# Designing an antibody Fv against a core-binding domain protein

The target was a core-binding (CB) domain-containing protein from Pseudomonadota: MTKQRLLDQVRDRIRTLHYSIRTEQAYVGWIKRFILYNNKKHPKDMGKLEIEAFLTHLAVKRNVSAGTQNQALNSILFLYRQVLNKGGRGVRSP

The starting antibody Fv was: VH: QVQLQQPGAELVQPGTSVRLSCKASGYSFEFYNMHWVKQRPGQGLEWIGEILPLLDRTNYNEKFKTKATLTVDKSSSTAYMQLSSLTSEDSAVYYCTRGGNPPTLLDYWGQGTLVTVSA VL: DIQMTQSPASLSASVGETVTITCRASGNVGGNLAWYQQKQGKSPQLLVYNVKYLADGVPSRFSGSESGTQYSLKINSLQPEDFGSYYCQHANEQSLTFGSGTKLELK

This is the structural model for those sequences.
């Protein structure tokens, strides 16, 4: 799956969940940065080590706030929860 | 289909510890936060804390930081909460519940474990 | 940290009535507010997310709204299955807080 098709799926899921356009832009932006930081490696082949390295990079090299780091983490996890590892609906009751 | 399975009840003695389990199925366990919530009989809901299995990253309500310890076993898709130094104040139903999107939105709930700390 | 003051603590109503339950936040929740329904003897279930959006399967007689720091859950034309307890919930990146709850009872 190409990076562009992956990001289109992310946008589609964000819109289905009624997130704002500002949230969509932030999530897509963080996911792009995560992929590029890891030399365009496909996210299905990445995991804990790549996510931790990226967050450490943000904290140490970019001096970003804890809140911004959490936004980055949530954006990356959204990709895995909603696009790659599809497990239940994020807002659905039983 | 997302399910969170908890034992129905635990009868325990004061001063001991208990480990509660929450077996998850129907989703990719490691990528979703697992939360724990306390409810004493006839009382409201009280958030205990959360764990992200992917990173073993925990975040506790300060009130419970010395009472509760959250862990996971990713190979069995099971979350655990250990409650230490049990007193009658710990008698309650304890729910596990999954954080969705955002991770603080609690979208699926276990049936709860009734912990009774007998004198 | 944001405190959630929920009112009323209990409410008696008849089938067919319209009721409103409120939560007042001590500060700005940024649209990160949810409502949960708990029927007696059961687990809580997600009802409303992001202030006003209904979870899947929730009837349209439920609606959420906000005005300043006050958040409301309105139930139009109560049905027998709507009786139980209701909790609002706020979270930020560090903590998650439930309101004290409202018990909705059949009059």
């Amino acid at each position: 799956m190409t990076k562009q098709r992956l990001l289109d799926q992310v946008r589609d899921r964000i819109r289905t969940l009624h997130y704002s356009i500002r949230t969509e832009q932030a999530y897509v932006g963080w996911i792009k940065r995560f992929i590029l930081y890891n030399n365009k490696k496909h996210p299905k082949d990445m995991g804990k080590l790549e996510i931790e390295a990226f967050l450490t990079h943000l904290a140490v090299k970019r001096n970003v706030s804890a809140g911004t780091q959490n936004q980055a983490l949530n954006s990356i996890l959204f990709l895995y929860r909603q696009v790659l590892n599809k497990g239940g609906r994020g807002v659905r009751s039983p | 289909q997302v399910q969170l399975q908890q034992p129905g009840a635990e009868l325990v003695q004061p001063g001991t510890s208990v480990r509660l389990s929450c077996k998850a199925s129907g989703y990719s366990f490691e990528f979703y936060n697992m939360h724990w919530v306390k409810q004493r009989p006839g009382q409201g809901l009280e958030w205990i804390g959360e764990i992200l299995p992917l990173l073993d990253r925990t975040n506790y309500n300060e009130k419970f930081k010395t009472k509760a310890t959250l862990t996971v076993d990713k190979s069995s898709s099971t979350a655990y909460m250990q409650l230490s130094s049990l007193t009658s104040e710990d008698s309650a139903v304890y729910y596990c519940t999954r954080g969705g999107n955002p991770p603080t939105l609690l979208d699926y709930w276990g049936q709860g474990t009734l912990v009774t700390v007998s004198a | 940290d944001i405190q959630m003051t929920q009112s009323p603590a209990s409410l008696s109503a008849s089938v067919g009535e319209t009721v409103t339950i409120t939560c007042r936040a001590s500060g700005n929740v940024g649209g990160n507010l949810a409502w949960y329904q708990q029927k007696q003897g059961k687990s809580p279930q997600l009802l409303v997310y992001n202030v006003k959006y209904l979870a899947d399967g929730v009837p349209s007689r439920f609606s959420g709204s906000e005005s300043g720091t006050q958040y409301s859950l309105k139930i139009n034309s109560l049905q027998p299955e709507d009786f139980g307890s209701y909790y609002c919930q706020h979270a930020n990146e560090q903590s998650l807080t439930f309101g004290s709850g409202t018990k909705l009872e059949l009059k």

The site combined a helical face of the target, including K48, N70, L73, N74, L77 and R81, with the loop at H18 and Y19 and the tail from K86 to P94. The heavy chain CDRs made most of the starting contacts. Numbering runs sequentially along each chain, and antibody residues are marked heavy or light. Every structure and every effect on binding described here was computed rather than measured.

## The tip of CDR-H2

The first variant carried heavy D56Y, replacing an aspartate with no stable target contact. Predicted affinity stayed about the same. The tyrosine only grazed target K48, probably too lightly to matter, and the starting design remained the current lead.

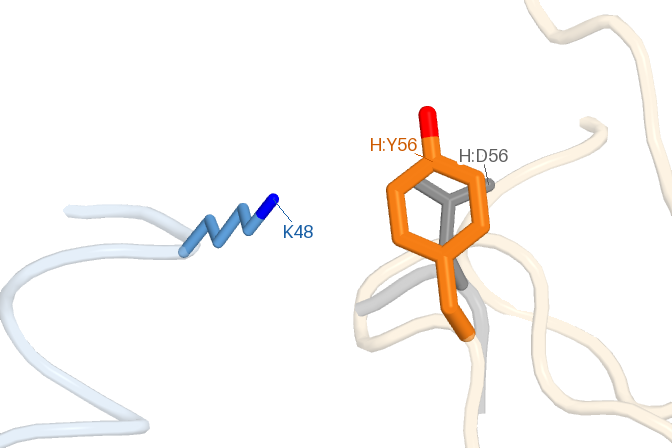
Heavy D56Y beside target K48, with the old side chain gray, the new one orange and the target blue. Dashes in these pictures mark polar contacts in a single prediction; some don't hold up in repeat predictions, and the text doesn't count them.

Heavy L54R replaced a leucine that rested against target K48. This variant underperformed by a wide margin in silico and was dropped. Its complex could not be modelled with confidence, so there were no reliable new contacts to read. Repulsion between the arginine and the target lysine was a plausible cause.

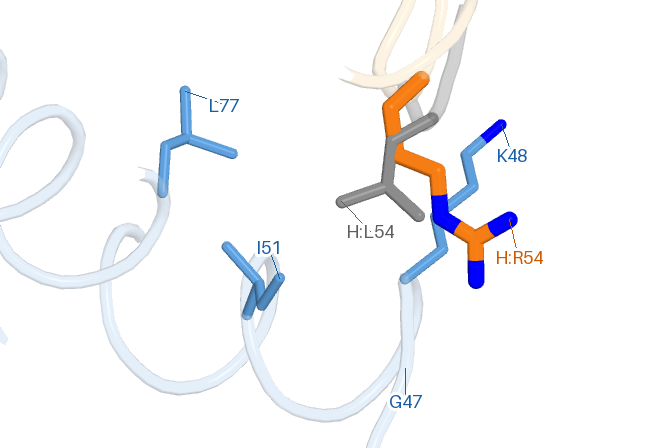
Heavy L54R with target G47, K48, I51 and L77.

## CDR-L2 and CDR-H3 near target H18 and Y19

Light Y49E and Y53F came together. The framework residue Y49 had brushed target L17 and H18, while Y53 in CDR-L2 lay against H18. The pair was computed to be neutral and was not kept. The glutamate formed salt bridges with target R89 and R92, and the phenylalanine touched target H18, R92 and P94. Exposed salt bridges often barely repay the cost of shedding water, which may explain the lack of gain.

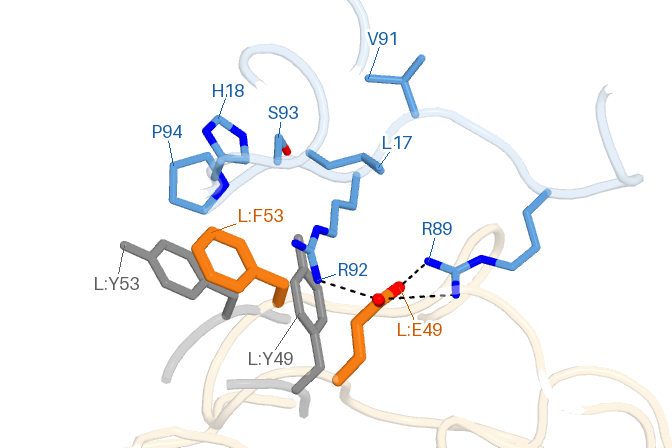
Light Y49E and Y53F with target L17, H18, R89, R92 and P94.

In CDR-H3, heavy N101S was paired with heavy D107E. N101 had contacted target F78 and Q82, hydrogen bonded to R81 and reached Y19 through its backbone, whereas D107 had no regular partner. Predicted affinity hardly moved, leaving the current lead in place. Serine preserved those contacts except the bond to target R81, the glutamate stayed unengaged, and heavy F31 picked up target K86. The loss and gain may have offset each other.

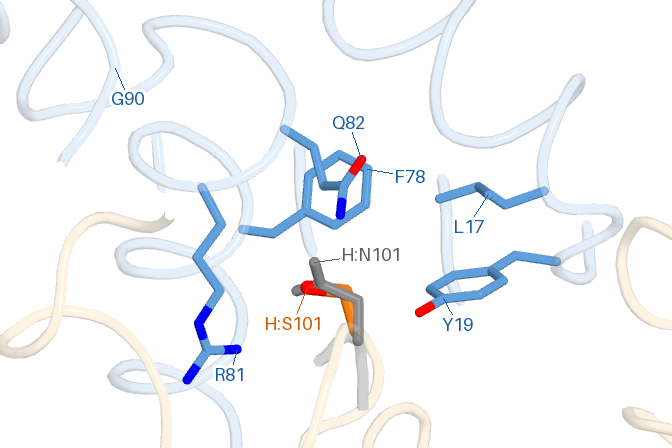
Heavy N101S with target Y19, F78, R81 and Q82.

## The helix around target N70

The next variant combined heavy R57F in CDR-H2 with light Q94L in CDR-L3. The arginine had hydrogen bonded to target N70 and leaned on L73, and the glutamine had skimmed N70. Predicted affinity decreased, and both mutations were discarded. The phenylalanine lay against target L55 and L73, but neither new residue engaged N70. Removing that asparagine's polar partners was a likely cost, though the two mutations were not tested separately.

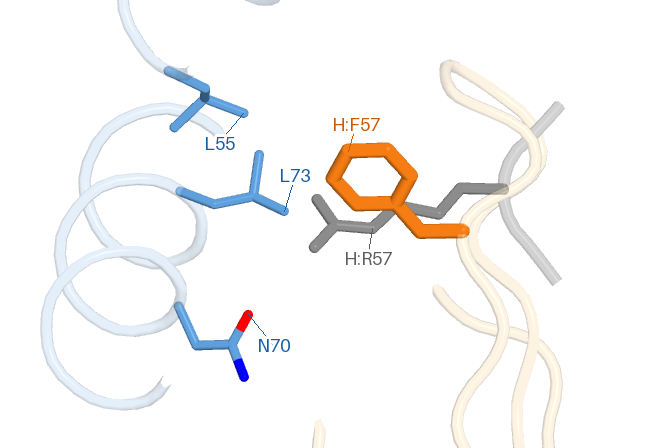
Heavy R57F with target L55, N70 and L73.

## CDR-H3 and its neighboring loops

Heavy P102K changed a CDR-H3 proline that sat against target Y19, and light A91G changed a CDR-L3 residue with no consistent contact. The variant outperformed the starting design in silico and became the current lead.

The lysine stayed against target Y19, and its backbone hydrogen bonded to both Y19 and the backbone of target P94. The pose shifted, bringing heavy V2 to target V91 and heavy S28 to target K86 and G87, while heavy N101 lost its bond to Y19. Proline lacks a backbone NH and restricts loop shape, so removing it may have mattered more than adding a charge. The light chain glycine could also have helped the loops resettle.

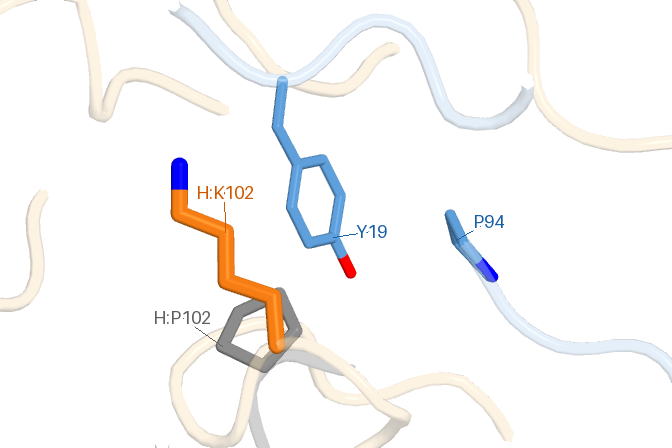
Heavy P102K with target Y19 and P94.

On that background came heavy R98G and P103V. R98 had made glancing contact with target V91, R92 and S93, and P103 had rested on target N74. The combination was computed to be unfavorable and was set aside. Valine still touched N74, but glycine reached nothing, and a shift in pose cost heavy V2, S28 and Y32 contacts with the target's tail. The arginine may have supported the base of CDR-H3, although the valine could have shared the blame.

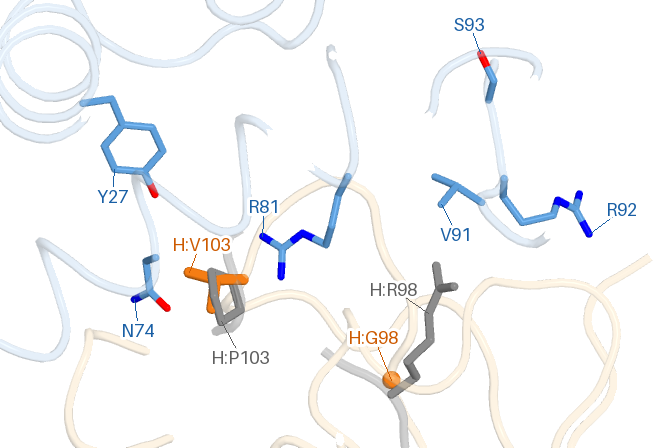
Heavy R98G and P103V with target N74, R81, V91, R92 and S93.

Heavy L55F and L105T altered two leucines, the first against target E52 and L73 and the second against target P94. In silico, the variant performed much like the current lead and was not adopted. The phenylalanine spread across target K48, I51, E52 and L55, while the threonine let go of P94. As the pose moved, heavy Y32 and N33 gained bonds to target R81, but heavy V2, S28 and F31 each lost some contact. This looked like an even trade between the helices and the tail.

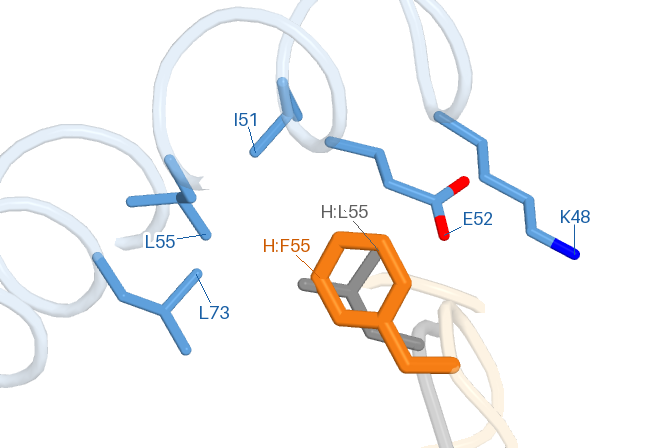
Heavy L55F with target K48, I51, E52, L55 and L73.

Heavy P103K alone replaced the proline lying on target N74. Predicted affinity was essentially unchanged, so the proline stayed. The lysine found no lasting partner, and some packing was lost elsewhere. New hydrogen bonds may have compensated, joining heavy N33 to target R81, heavy N101 to target Y19 and light E93 to target N74. Proline was apparently not essential at this position.

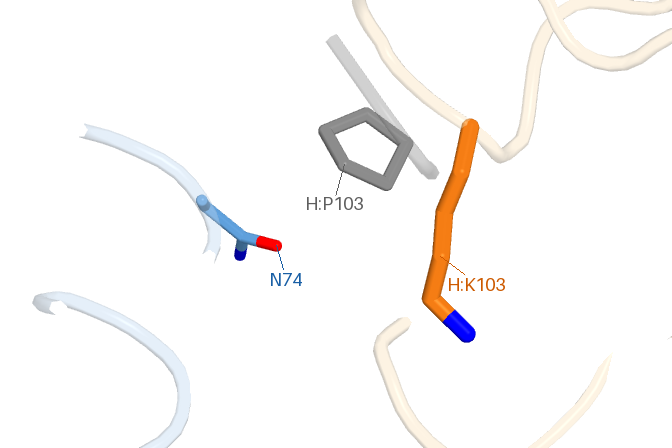
Heavy P103K with target N74.

## CDR-H1 and the light chain loops

Heavy S28D was combined with light N50D. The serine had hydrogen bonded to the backbone of target K86 and touched G87, and the asparagine had bonded to the backbone of target H18. This variant underperformed in silico and was rejected. Both bonds disappeared, leaving heavy D28 against target K86 and light D50 just reaching target Y19. Heavy N101 also lost its bond to target R81. Charged aspartate cannot donate a side-chain hydrogen bond to a backbone carbonyl, which could have hurt at either site.

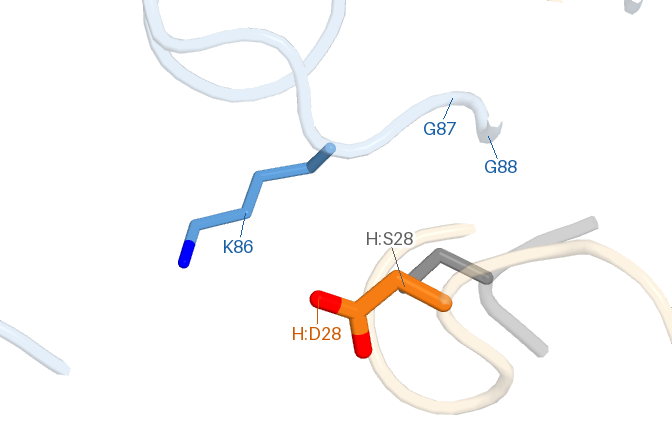
Heavy S28D with target K86, G87 and G88.

Heavy F31W enlarged an aromatic residue that contacted target Y80, R81 and K86, with a backbone hydrogen bond to R81. Predicted affinity increased, making this variant the current lead. Tryptophan retained those interactions and also reached target I51 and L77. As the only mutation, it could take the credit, most likely because the larger ring covered more hydrophobic surface.

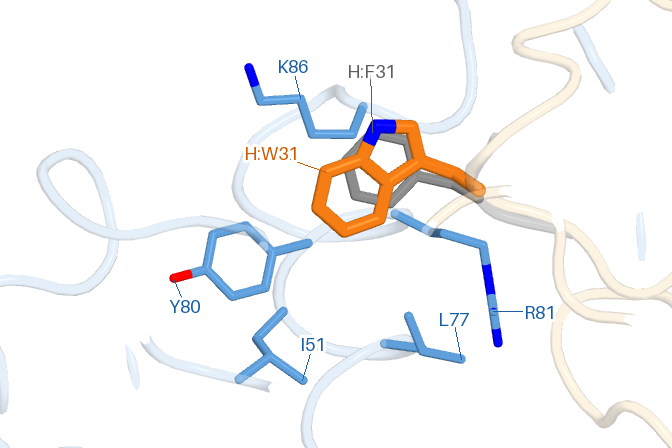
Heavy F31W with target I51, L77, Y80, R81 and K86.

Heavy N33W and light E93D followed. In the current lead, N33 had no persistent contact, while E93 touched target G67, N70 and Q71 and bonded to N70 through its backbone. The pair was computed to be favorable, and both were carried forward.

The tryptophan settled against target L73 and hydrogen bonded to N74. The aspartate gave up target G67, kept the N70 and Q71 contacts and also bonded to N74, while heavy N59 gained a bond to N70. Covering the leucine while satisfying nearby asparagines probably helped, but each mutation's share was unresolved.

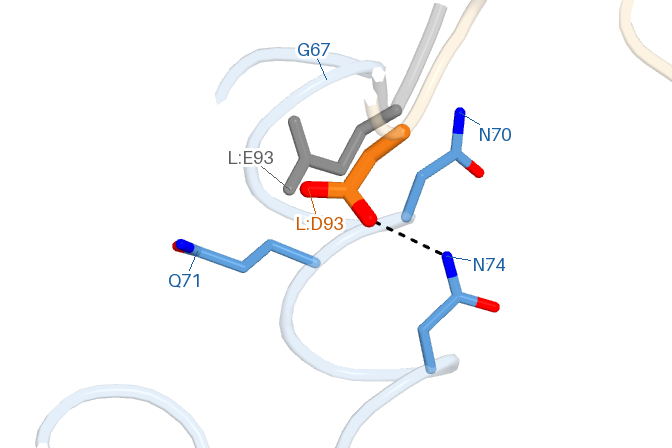
Light E93D with target G67, N70, Q71 and N74.

## The target's tail and the rim of the site

Heavy G26L and N59L replaced a glycine that grazed target V91 and the asparagine bonded to target N70. No clear change in predicted affinity followed, and neither was kept. Heavy L26 made no stable contact, and L59 only brushed N70, suggesting that this particular hydrogen bond was dispensable.

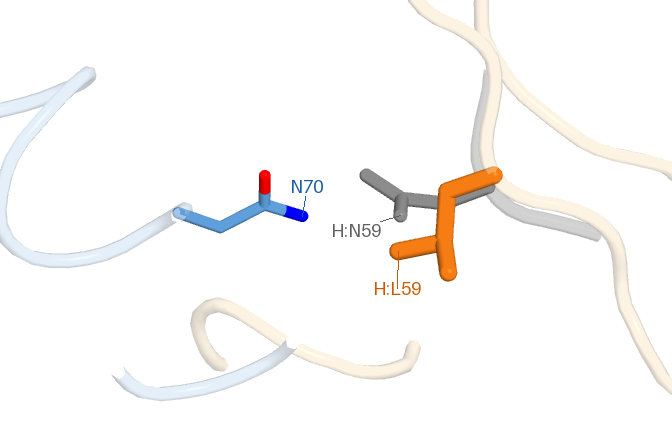
Heavy N59L with target N70.

Heavy Y27R came with heavy D107N. The tyrosine had lightly touched target G87 and V91, and the aspartate by now hydrogen bonded to target S93. The variant roughly matched the current lead in silico and did not replace it. Arginine skimmed target G88, and asparagine skimmed S93 and P94. Heavy S28, N101 and Y108 found new bonds to the tail as other contacts broke, including the salt bridge from light D56 to target R92. The tail seemed to accept alternative arrangements.

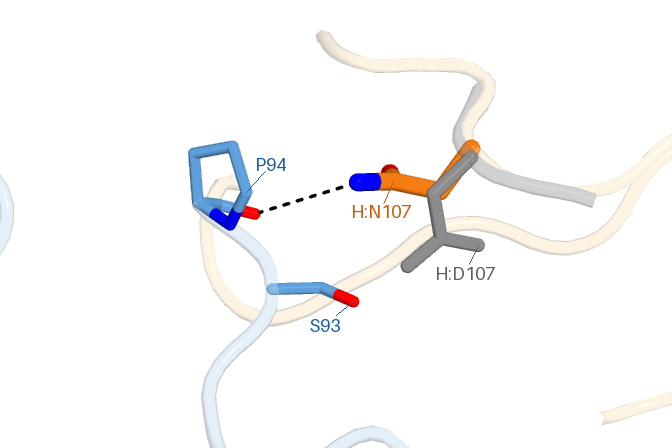
Heavy D107N with target S93 and P94.

Heavy D107M and light Y49S changed the same aspartate, bonded to target S93, and a tyrosine now resting on target P94. Their combined effect was computed to be negligible, and the current lead stood. Methionine contacted P94 while serine lost touch with the target, so one nonpolar contact may have replaced another. Heavy N101 traded a bond to target S93 for one to V91, and heavy V2 and K102 lost tail contacts.

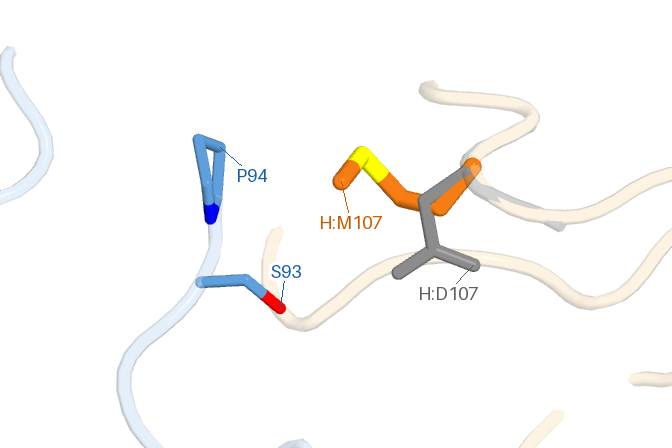
Heavy D107M with target S93 and P94.

Heavy Y27F and L54M replaced the tyrosine near target G87 and V91 and the leucine against target K48. Predicted affinity held level, and neither mutation was retained. Both new residues kept the old contacts, while heavy S28 and D107 added tail interactions without evident benefit. Methionine, unlike the earlier arginine, presumably suited the lysine's neighborhood because it was uncharged and hydrophobic.

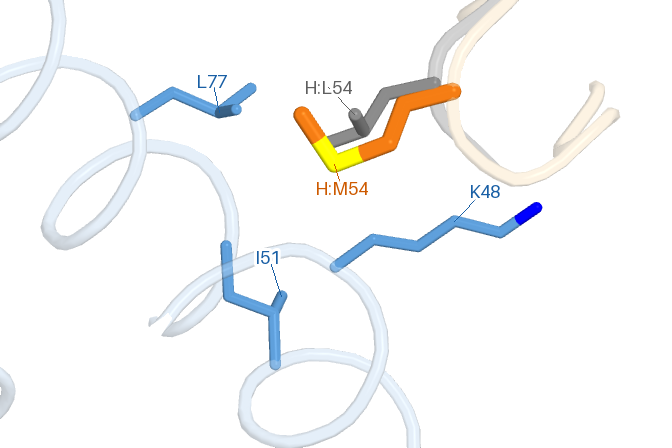
Heavy L54M with target K48, I51 and L77.

## The whole interface

The best design carried heavy F31W, N33W and P102K with light A91G and E93D. It far outperformed the starting design in silico, and its interface was modelled with confidence.

Its sequence was: VH: QVQLQQPGAELVQPGTSVRLSCKASGYSFEWYWMHWVKQRPGQGLEWIGEILPLLDRTNYNEKFKTKATLTVDKSSSTAYMQLSSLTSEDSAVYYCTRGGNKPTLLDYWGQGTLVTVSA VL: DIQMTQSPASLSASVGETVTITCRASGNVGGNLAWYQQKQGKSPQLLVYNVKYLADGVPSRFSGSESGTQYSLKINSLQPEDFGSYYCQHGNDQSLTFGSGTKLELK

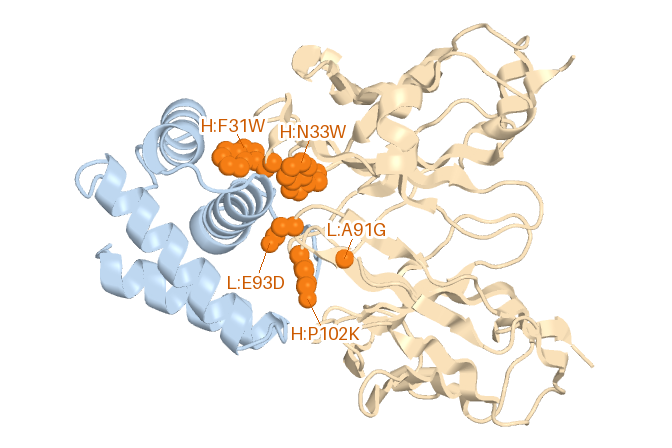
The final complex, with the target pale blue, the antibody pale orange and side chains that differ from the start as orange spheres.

On the target's helical face, the predictions favored broad hydrophobic coverage with polar partners alongside. The clearest case was tryptophan at heavy 31, spanning target I51, L77, Y80 and R81. Tryptophan at heavy 33 and aspartate at light 93 were favored as a pair around target L73 and N74. Heavy L52 and L55 completed the hydrophobic patch, heavy R57 bonded to target N70, and heavy 54 suited leucine or methionine.

Toward target Y19 and the tail, the predictions favored a backbone free to hydrogen bond at heavy 102, seen with lysine there and glycine at light 91. They also favored keeping hydrogen bond donors at heavy 28 and light 50. Further rearranging the tail contacts through heavy 27, heavy 107 or light 49 brought no computed gain.

The change the predictions opposed most strongly was arginine at heavy 54, beside target K48. With less certainty about the individual mutations, they also argued against hydrophobic replacements at heavy 57 and light 94, aspartates at heavy 28 and light 50, and glycine at heavy 98 combined with valine at heavy 103.